An isoleucine on one strand of the chemotaxis protein CheW lies among a cluster of nonpolar side chains, with lysines, arginines and glutamates nearby. This site is the target of a 63-residue minibinder, which meets it with two helices. All structures and binding effects described here are model predictions, so experiments could tell a different story.

Target sequence: MQIQDGKHLTFCLGKEDYGIPILQVREIIGMMDITHVPKTPSYIKGVINLRGKIIPIMDLRLKFNMNPAEYTERTCIIVVEVNVNQIKKPMGLVVDMVSEVVNIDKDEIEEALDYGAKVEGDFLTGLGKVKDKVVMLLEIEKIFDNNDFSIVFEEAKV

Starting binder sequence: NRRERRQEMYRAIIEILKPIIRFLQYLIKNGGLDDDIKEKIEEIIDKLQDMLADTKFRLYRTQ

The two are predicted to dock like this:
């Protein structure tokens, strides 16, 4: 069922604003040392140990084929819950900065009704019109391929 | 230390609020409730989501 309306955490990649439902966000943390995992796609930066739990880290700029940027003091990791085959798995998303939590009503959402969903990597569920800005609403589960989790966890068992 | 205890408190609040919100959302969709009860539950959900968001940002700021 569509759960696009409601509270969203917004964040930036470059000059663009993105949003994900607040309930999918486990935690927001500052950058920490990322342990590289060999033989992973470039957008998989590695893993972190967060209070004893190994969490894979994805760089969203690289996943979205954007120009890479150097990390700053505003760079952070959004830890999200991803539903994979009825199992919730944590994933860390590196973003340029987090912005705020906004409420987005259904009448403020334009659905992504074009058939760009047939293009690999299509990860938007819609566009939120909030104040004077457009927020790209992300479908987190579409951002991750099942292979991304399998590769990272199998290699991290070193 | 005091900072670590505060962080643990915020994490505990988050872990408590999430299942409550999800359960209330489930009741709205599947509970067969009267409209006036649904409206009251929706108000509760909205307030809990605000609290959840505020707690997540407080946790981030303590890091």
């Amino acid at each position: 069922m569509q759960i696009q309306d409601g509270k969203h955490l917004t964040f930036c990649l470059g000059k663009e604003d993105y949003g994900i439902p607040i309930l999918q966000v486990r935690e927001i943390i500052g950058m920490m040392d990322i342990t590289h995992v060999p033989k992973t796609p470039s957008y998989i930066k590695g893993v972190i140990n967060l209070r004893g739990k190994i969490i894979p880290i994805m760089d969203l700029r690289l996943k979205f084929n954007m120009n890479p940027a150097e990390y700053t003091e505003r760079t952070c990791i959004i830890v999200v819950e991803v539903n994979v085959n009825q199992i919730k798995k944590p994933m860390g998303l590196v973003v340029d900065m987090v912005s705020e939590v906004v409420n987005i009503d259904k009448d403020e959402i334009e659905e992504a009704l074009d058939y760009g969903a047939k293009v690999e990597g299509d990860f938007l569920t819609g566009l939120g019109k909030v104040k004077d800005k457009v927020v790209m609403l992300l479908e987190i589960e579409k951002i991750f391929d099942n292979n991304d989790f399998s590769i990272v966890f199998e290699e991290a068992k070193v | 230390n005091r900072r670590e205890r505060r962080q643990e408190m915020y994490r505990a609040i988050i872990e408590i609020l999430k299942p409550i919100i999800r359960f209330l959302q489930y009741l709205i969709k599947n509970g067969g409730l009267d409209d006036d009860i649904k409206e009251k539950i929706e108000e509760i959900i909205d307030k809990l989501q605000d609290m959840l968001a505020d707690t997540k940002f407080r946790l981030y700021r303590t890091q």

Each variant carries one or more swaps in the binder and is compared with the parent, the best design up to that point. At the outset, the binder's second helix lays Ala53, Phe57 and Tyr60 on the nonpolar cluster around target Ile28, while its first helix offers mostly charged side chains.

Problem: What's the likely effect of Asp46Ile, in the binder's second helix?

Solution: Likely a loss in binding. In the parent, Asp46 forms a salt bridge with target Lys7. The variant cannot be placed on the target with confidence, so its contacts are unknown. Isoleucine has no charge to offer a lysine, which may account for the loss.

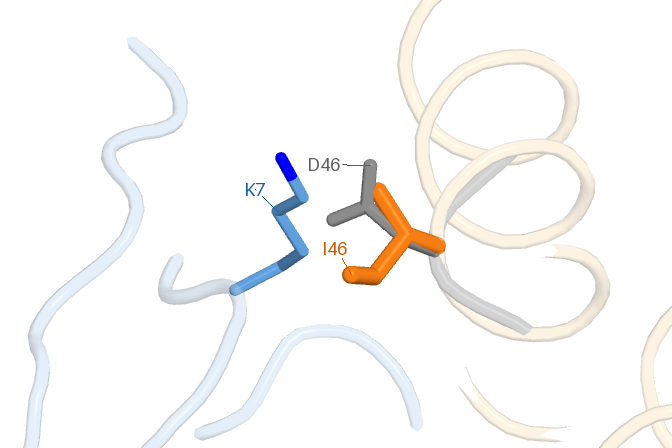
Asp46Ile beside target Lys7, with the variant laid onto the parent's pose; in the close-ups the old side chain is gray, the new one orange and the target's residues blue. Here and below, any dashes link polar atoms that lie close in one sampled model; only those that persist from model to model count as bonds in the text.

Problem: Is Gln63Leu, at the binder's C-terminal tip, expected to be affinity-enhancing or affinity-reducing?

Solution: Expected to be reducing. Gln63 rests against target Ile29, so leucine might seem a natural partner, yet the variant has no reliable pose. Perhaps a polar side chain suits this chain end better.

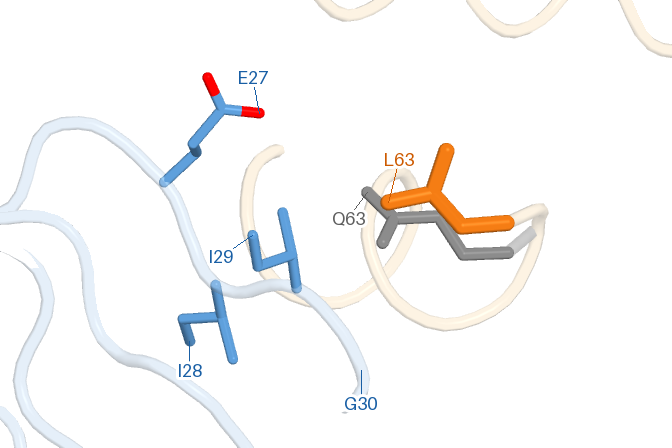
Gln63Leu with target Glu27, Ile28, Ile29 and Gly30.

Problem: Say whether Tyr60Glu, in the second helix, hurts or helps the binder's binding to the target.

Solution: It is predicted to hurt. The tyrosine covers target Ile28, Ile29, Cys76 and Val98, and with glutamate the binder's placement becomes uncertain. A short, negatively charged side chain is probably costly to bury against this nonpolar surface.

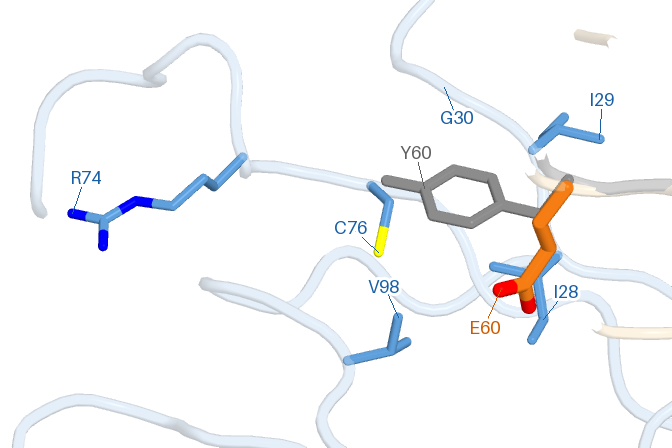
Tyr60Glu, laid onto the parent's pose, with target Ile28, Ile29, Cys76, Val98 and their neighbors.

Problem: Does Arg22Trp, in the first helix, reduce how well the binder holds onto the target?

Solution: No, the predicted hold is about the same. Arg22 hydrogen-bonds to the backbone of target Leu23 and pairs with Glu81, but also sits near the like charge of Lys88. Tryptophan keeps no lasting contact. The arginine's attractions and repulsion may roughly cancel. The parent stays.

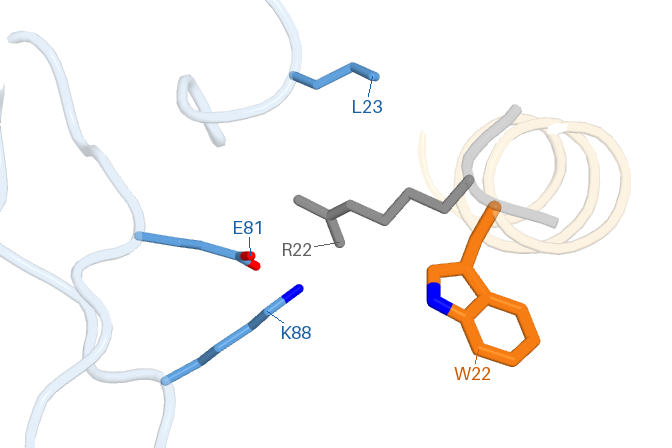
Arg22Trp with target Leu23, Glu81 and Lys88.

Problem: Verdict on Arg11Asp, Phe57Val and Gln63Ile together?

Solution: Predicted to be detrimental. In the parent, Arg11 on the first helix pairs with target Glu27, Phe57 nestles among Leu9, Ile28, Val98, Glu100 and Val101, and Gln63 touches Ile29. The variant yields no trustworthy pose. Aspartate could repel Glu27 and valine could leave a gap, but the blame cannot be assigned to any one swap.

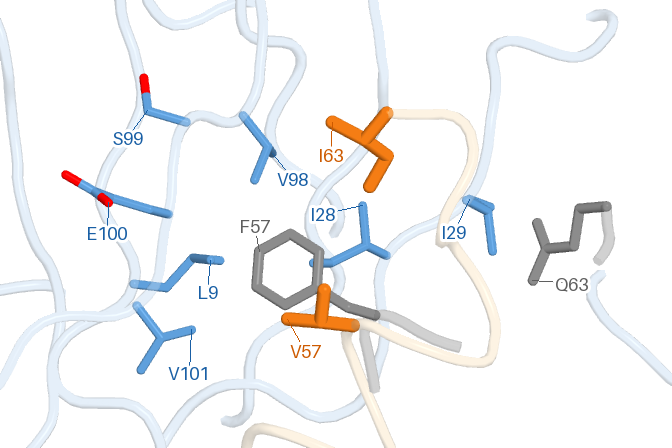
Phe57Val and Gln63Ile with target residues including Leu9, Ile28, Ile29, Val98 and Val101.

Problem: What's the likely effect of Gln63His?

Solution: Likely no real change. The contact with target Ile29 disappears, and histidine finds no stable replacement, so that contact seems to matter little. Set beside the leucine result, this suggests that polarity counts for more than packing at the tip. The parent is kept.

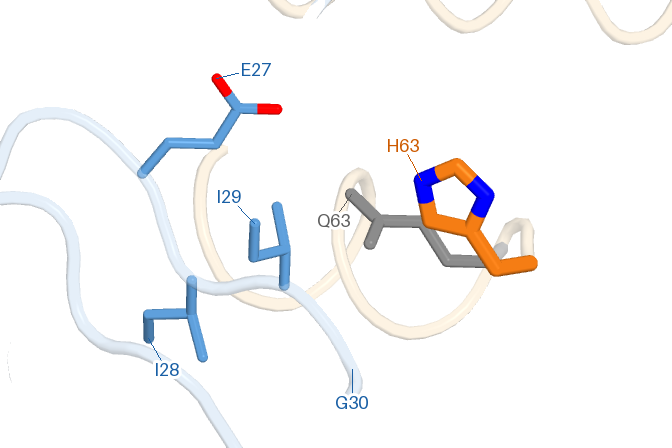
Gln63His with target Glu27, Ile28, Ile29 and Gly30.

Problem: Is Leu59Phe, in the second helix, expected to be affinity-enhancing or affinity-reducing?

Solution: Expected to be reducing. Leu59 lies against target Glu27, and the phenylalanine variant settles into no dependable position. A larger, rigid ring may fit poorly beside that glutamate.

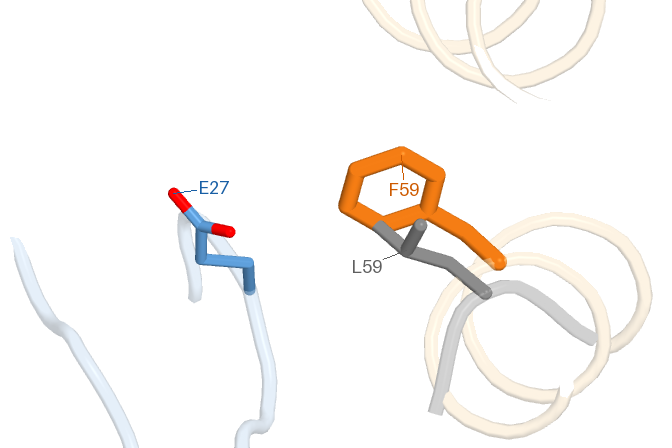
Leu59Phe beside target Glu27.

Problem: Say whether Arg11Gln hurts or helps binding to the target.

Solution: It hurts, according to the prediction. Arg11 forms a salt bridge with target Glu27 and leans on Arg51 despite their shared charge. Glutamine would remove that repulsion, yet the pose becomes uncertain. The arginine's reach and charge appear to be worth more than the repulsion costs.

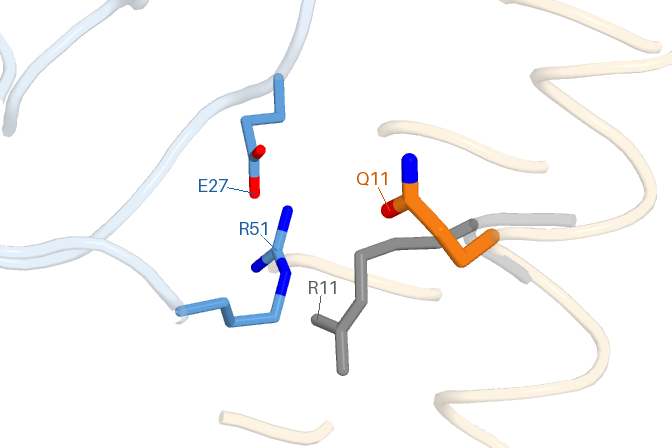
Arg11Gln with target Glu27 and Arg51.

Problem: Does Phe57Tyr, in the second helix, loosen the binder's hold on the target?

Solution: Yes, the modelled hold is reduced. Phe57 sits in the largely nonpolar patch formed by target Leu9, Ile28, Val98 and Val101, and the variant cannot be confidently docked. Tyrosine adds only a hydroxyl, but that group needs room and a hydrogen-bond partner, and may find neither here.

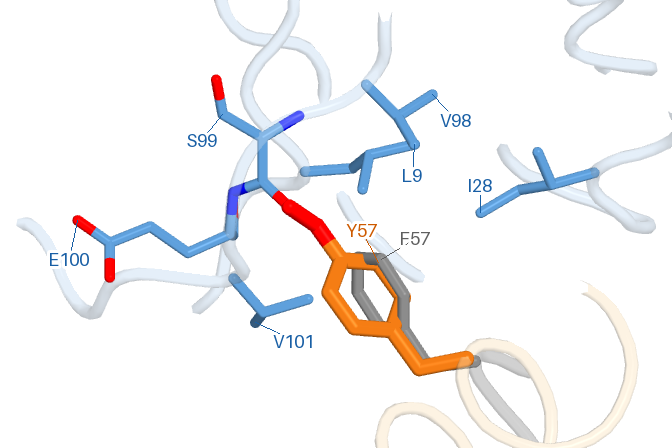
Phe57Tyr with target Leu9, Ile28 and Val98 through Val101.

Problem: Verdict on Lys18Thr, in the first helix?

Solution: Predicted to be beneficial. Lys18 forms a salt bridge with target Glu81, whereas threonine merely grazes Leu23. These contacts do not explain the gain, though a shorter, uncharged side chain might sit more easily near target Arg26. This variant becomes the parent.

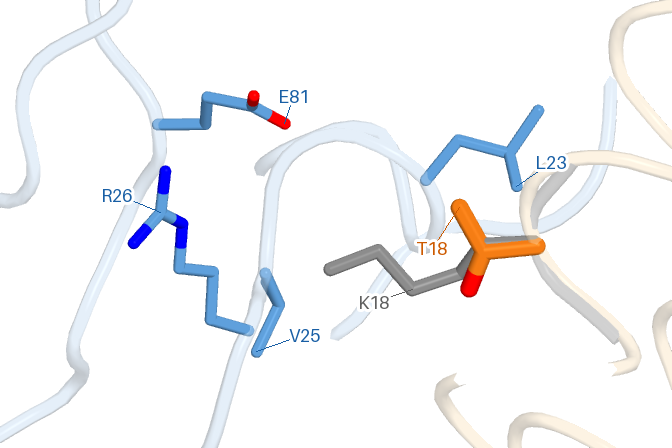
Lys18Thr with target Leu23, Val25, Arg26 and Glu81.

Problem: What's the likely effect of Gln49Glu, in the second helix?

Solution: Likely little change in binding. Glutamine and glutamate both lie against target Lys7, and the new charge produces no salt bridge. Their similar shapes seem to do the same job, and the swap is not carried forward.

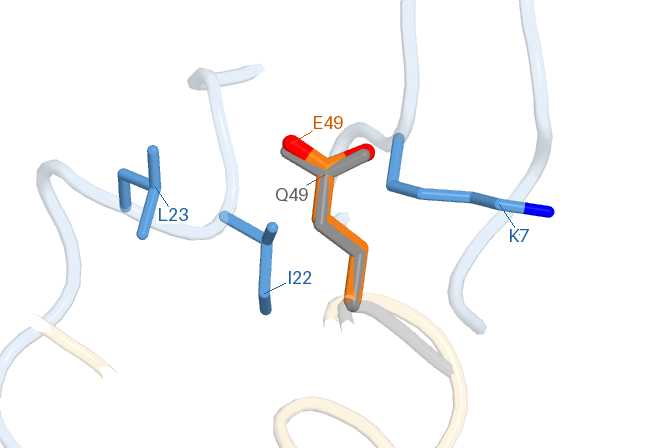
Gln49Glu with target Lys7, Ile22 and Leu23.

Problem: With Thr18 in place, is Phe57Tyr expected to be affinity-enhancing or affinity-reducing?

Solution: Expected to be reducing. This time the contacts can be compared: phenylalanine packs against target Leu9, Ile28, Glu100 and Val101, while tyrosine only brushes Ser99. The hydroxyl apparently keeps the ring from seating in the patch.

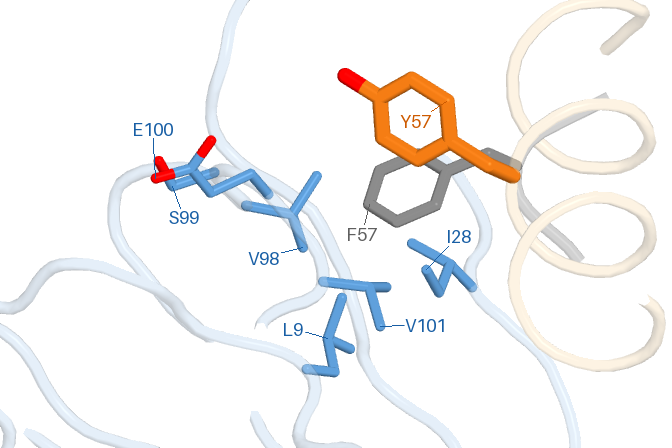
Phe57Tyr in the Thr18 parent, with target Leu9, Ile28 and Val98 through Val101.

Problem: Say whether Lys56Ile, in the second helix, hurts or helps binding to the target.

Solution: It is predicted to help greatly. Lys56 touches target Ile22 and Val25 and hydrogen-bonds to their backbones. Isoleucine gives up those bonds but keeps the packing and extends it to Ile28, while binder Leu52 gains contact with target Ile22 and Leu23. A plausible reading is that replacing a partly buried charge with a branched hydrocarbon lets the helix settle onto the nonpolar surface. This variant is the new parent.

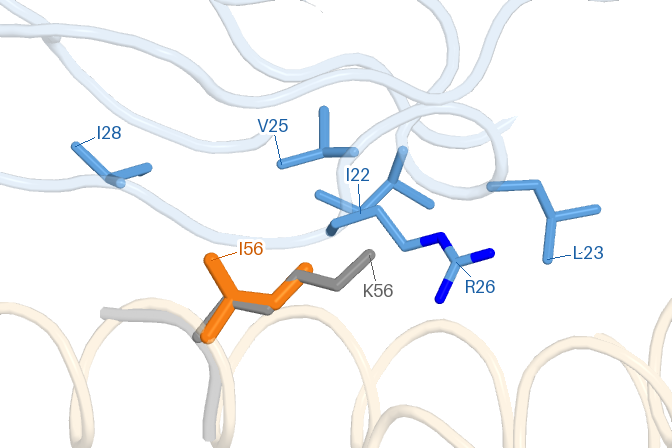
Lys56Ile with target Ile22, Leu23, Val25, Arg26 and Ile28.

Problem: Do Arg11Lys, Gln49Lys and Leu59Phe together weaken the binder's hold on the target?

Solution: Yes, the predicted hold is far weaker. Arg11 in this parent rests on target Arg51; Lys11 does too, and adds a salt bridge with Glu27. Position 49 still touches target Lys7, position 59 still touches Glu27, and binder Tyr60 picks up Cys76. Nothing in these contacts accounts for so large a drop. Leu59Phe was unfavorable alone in an earlier parent, and Lys49 brings a like charge to Lys7, but the effects cannot be separated.

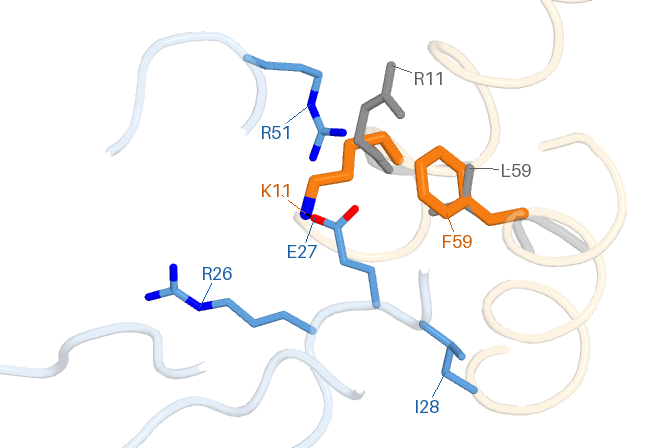
Arg11Lys and Leu59Phe with target Arg26, Glu27, Ile28 and Arg51.

Problem: Verdict on Arg11Trp?

Solution: Predicted to be detrimental. Tryptophan keeps the contact with target Arg51 without the charge repulsion and also lies on Glu27, while binder Gln63 gains a hydrogen bond to the backbone of target Gly30. The contacts alone do not explain the loss. As with glutamine, removing a positive charge near Glu27 may be the cost.

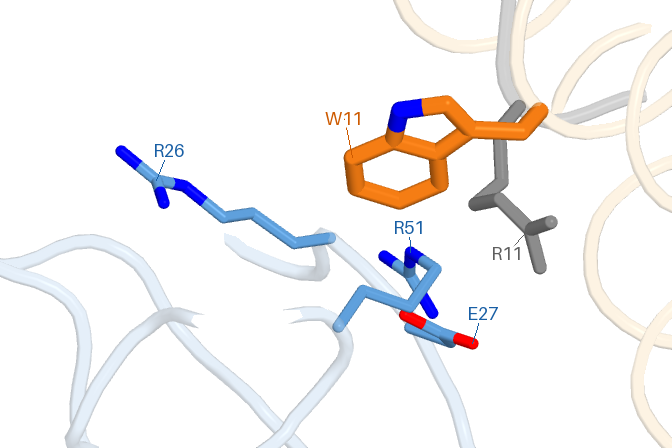
Arg11Trp with target Arg26, Glu27 and Arg51.

Problem: What's the likely effect of Gln49Glu with Ile56 in place?

Solution: Likely no real change. Either side chain packs against target Lys7, again without a salt bridge. Putting opposite charges close together does not guarantee that they pair. The parent keeps its glutamine.

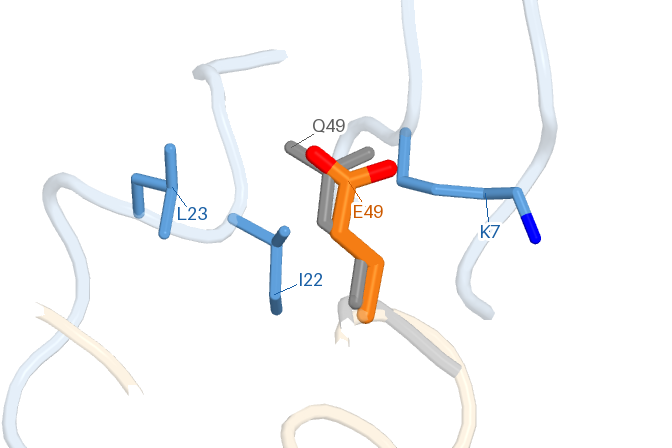
Gln49Glu in the Ile56 parent, with target Lys7, Ile22 and Leu23.

Problem: Is Arg22Glu expected to be affinity-enhancing or affinity-reducing?

Solution: Expected to be neither. Glutamate keeps the packing on target Leu23 but trades the backbone hydrogen bond for a salt bridge with Lys88. Elsewhere, binder Arg11 pairs with target Glu27, binder Thr18 meets target Leu23 and Arg26, and binder Gln63 leaves target Ile29. The changes seem to balance, and the parent stays.

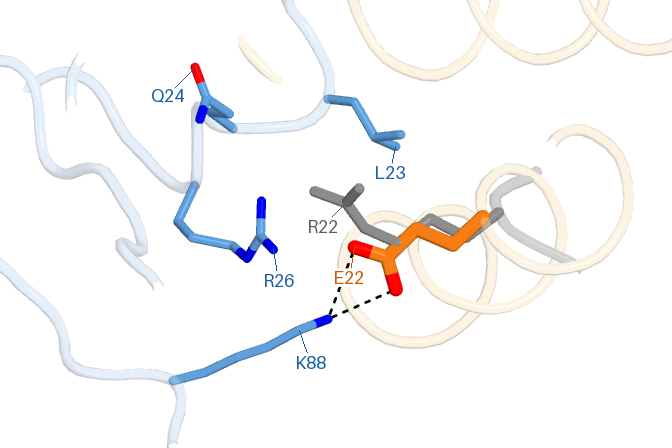
Arg22Glu with target Leu23, Gln24, Arg26 and Lys88.

Problem: Say whether Pro19Glu, Asp35Glu and Tyr60Arg together hurt or help binding to the target.

Solution: They are predicted to help. Pro19, in the first helix, has no steady contact, whereas Glu19 forms a salt bridge with target Lys88. Position 35, in the second helix, has no lasting contact before or after. Tyr60 touches target Ile28 and Ile29, and Arg60 retains only Ile28. Binder Ile14 and Thr18 now pack on target Arg26, and Thr18 also on Leu23, while binder Arg22 loses its hydrogen bond to that leucine's backbone.

The new charge pair could contribute, as could removing a proline from a helix, and arginine's long hydrocarbon stem may suit Ile28 in a way glutamate's shorter one does not. No swap here is tested alone, so the gain belongs to the set, and all three are kept.

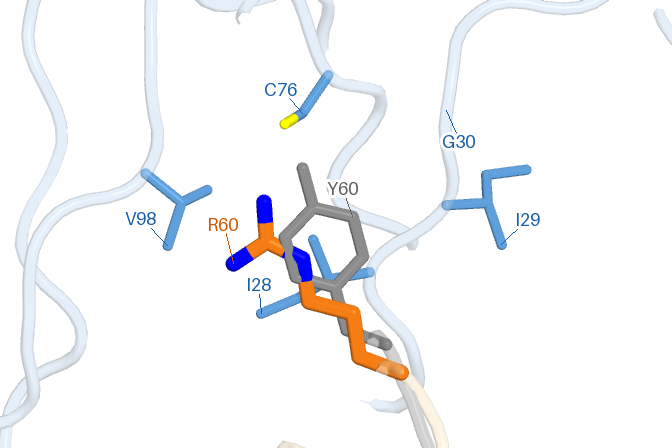
Tyr60Arg with target Ile28, Ile29, Gly30, Cys76 and Val98.

This variant is the best design overall. It carries Lys18Thr, Pro19Glu, Asp35Glu, Lys56Ile and Tyr60Arg, has a confidently modelled interface, and is predicted to bind far better than the starting design.

Final binder sequence: NRRERRQEMYRAIIEILTEIIRFLQYLIKNGGLDEDIKEKIEEIIDKLQDMLADTIFRLRRTQ

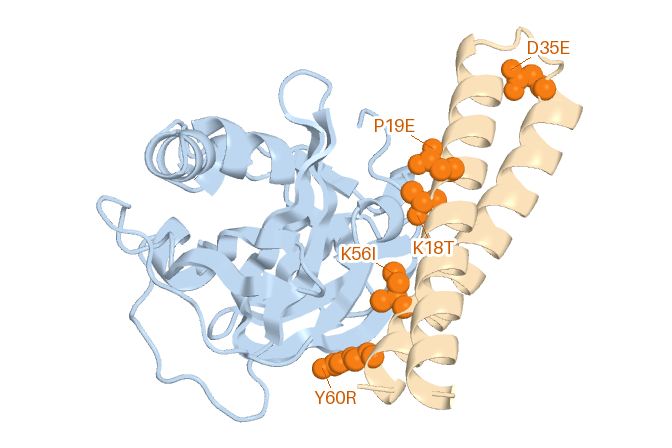
The whole final complex, with the target pale blue, the binder pale orange and the side chains that differ from the start as orange spheres.

For this target, the predictions favor a nonpolar core on the binder's second helix. Leu52, Ala53, Ile56 and Phe57 together cover target Leu9, Ile22, Leu23, Val25, Ile28, Val98 and Val101. Position 56 does much better with isoleucine than with lysine, and position 57 prefers a plain phenyl ring. On the first helix, threonine is favored over lysine at 18, where it joins Ile21 on target Leu23.

Around that core, the predictions favor charges that complement the target: Asp46 and Asp50 at Lys7, Arg11 near Glu27 and, with its individual contribution untested, Glu19 at Lys88. Position 60 accommodates tyrosine or, in the combination tried, arginine against target Ile28. Position 22 tolerates very different side chains, 49 accepts glutamine or glutamate, and 63 accepts polar glutamine or histidine.

The swaps to avoid, on these predictions, are those that add a hydroxyl at 57, put glutamate at 60, enlarge Leu59 to phenylalanine, remove the charge at 11 or 46, or place leucine at the tip.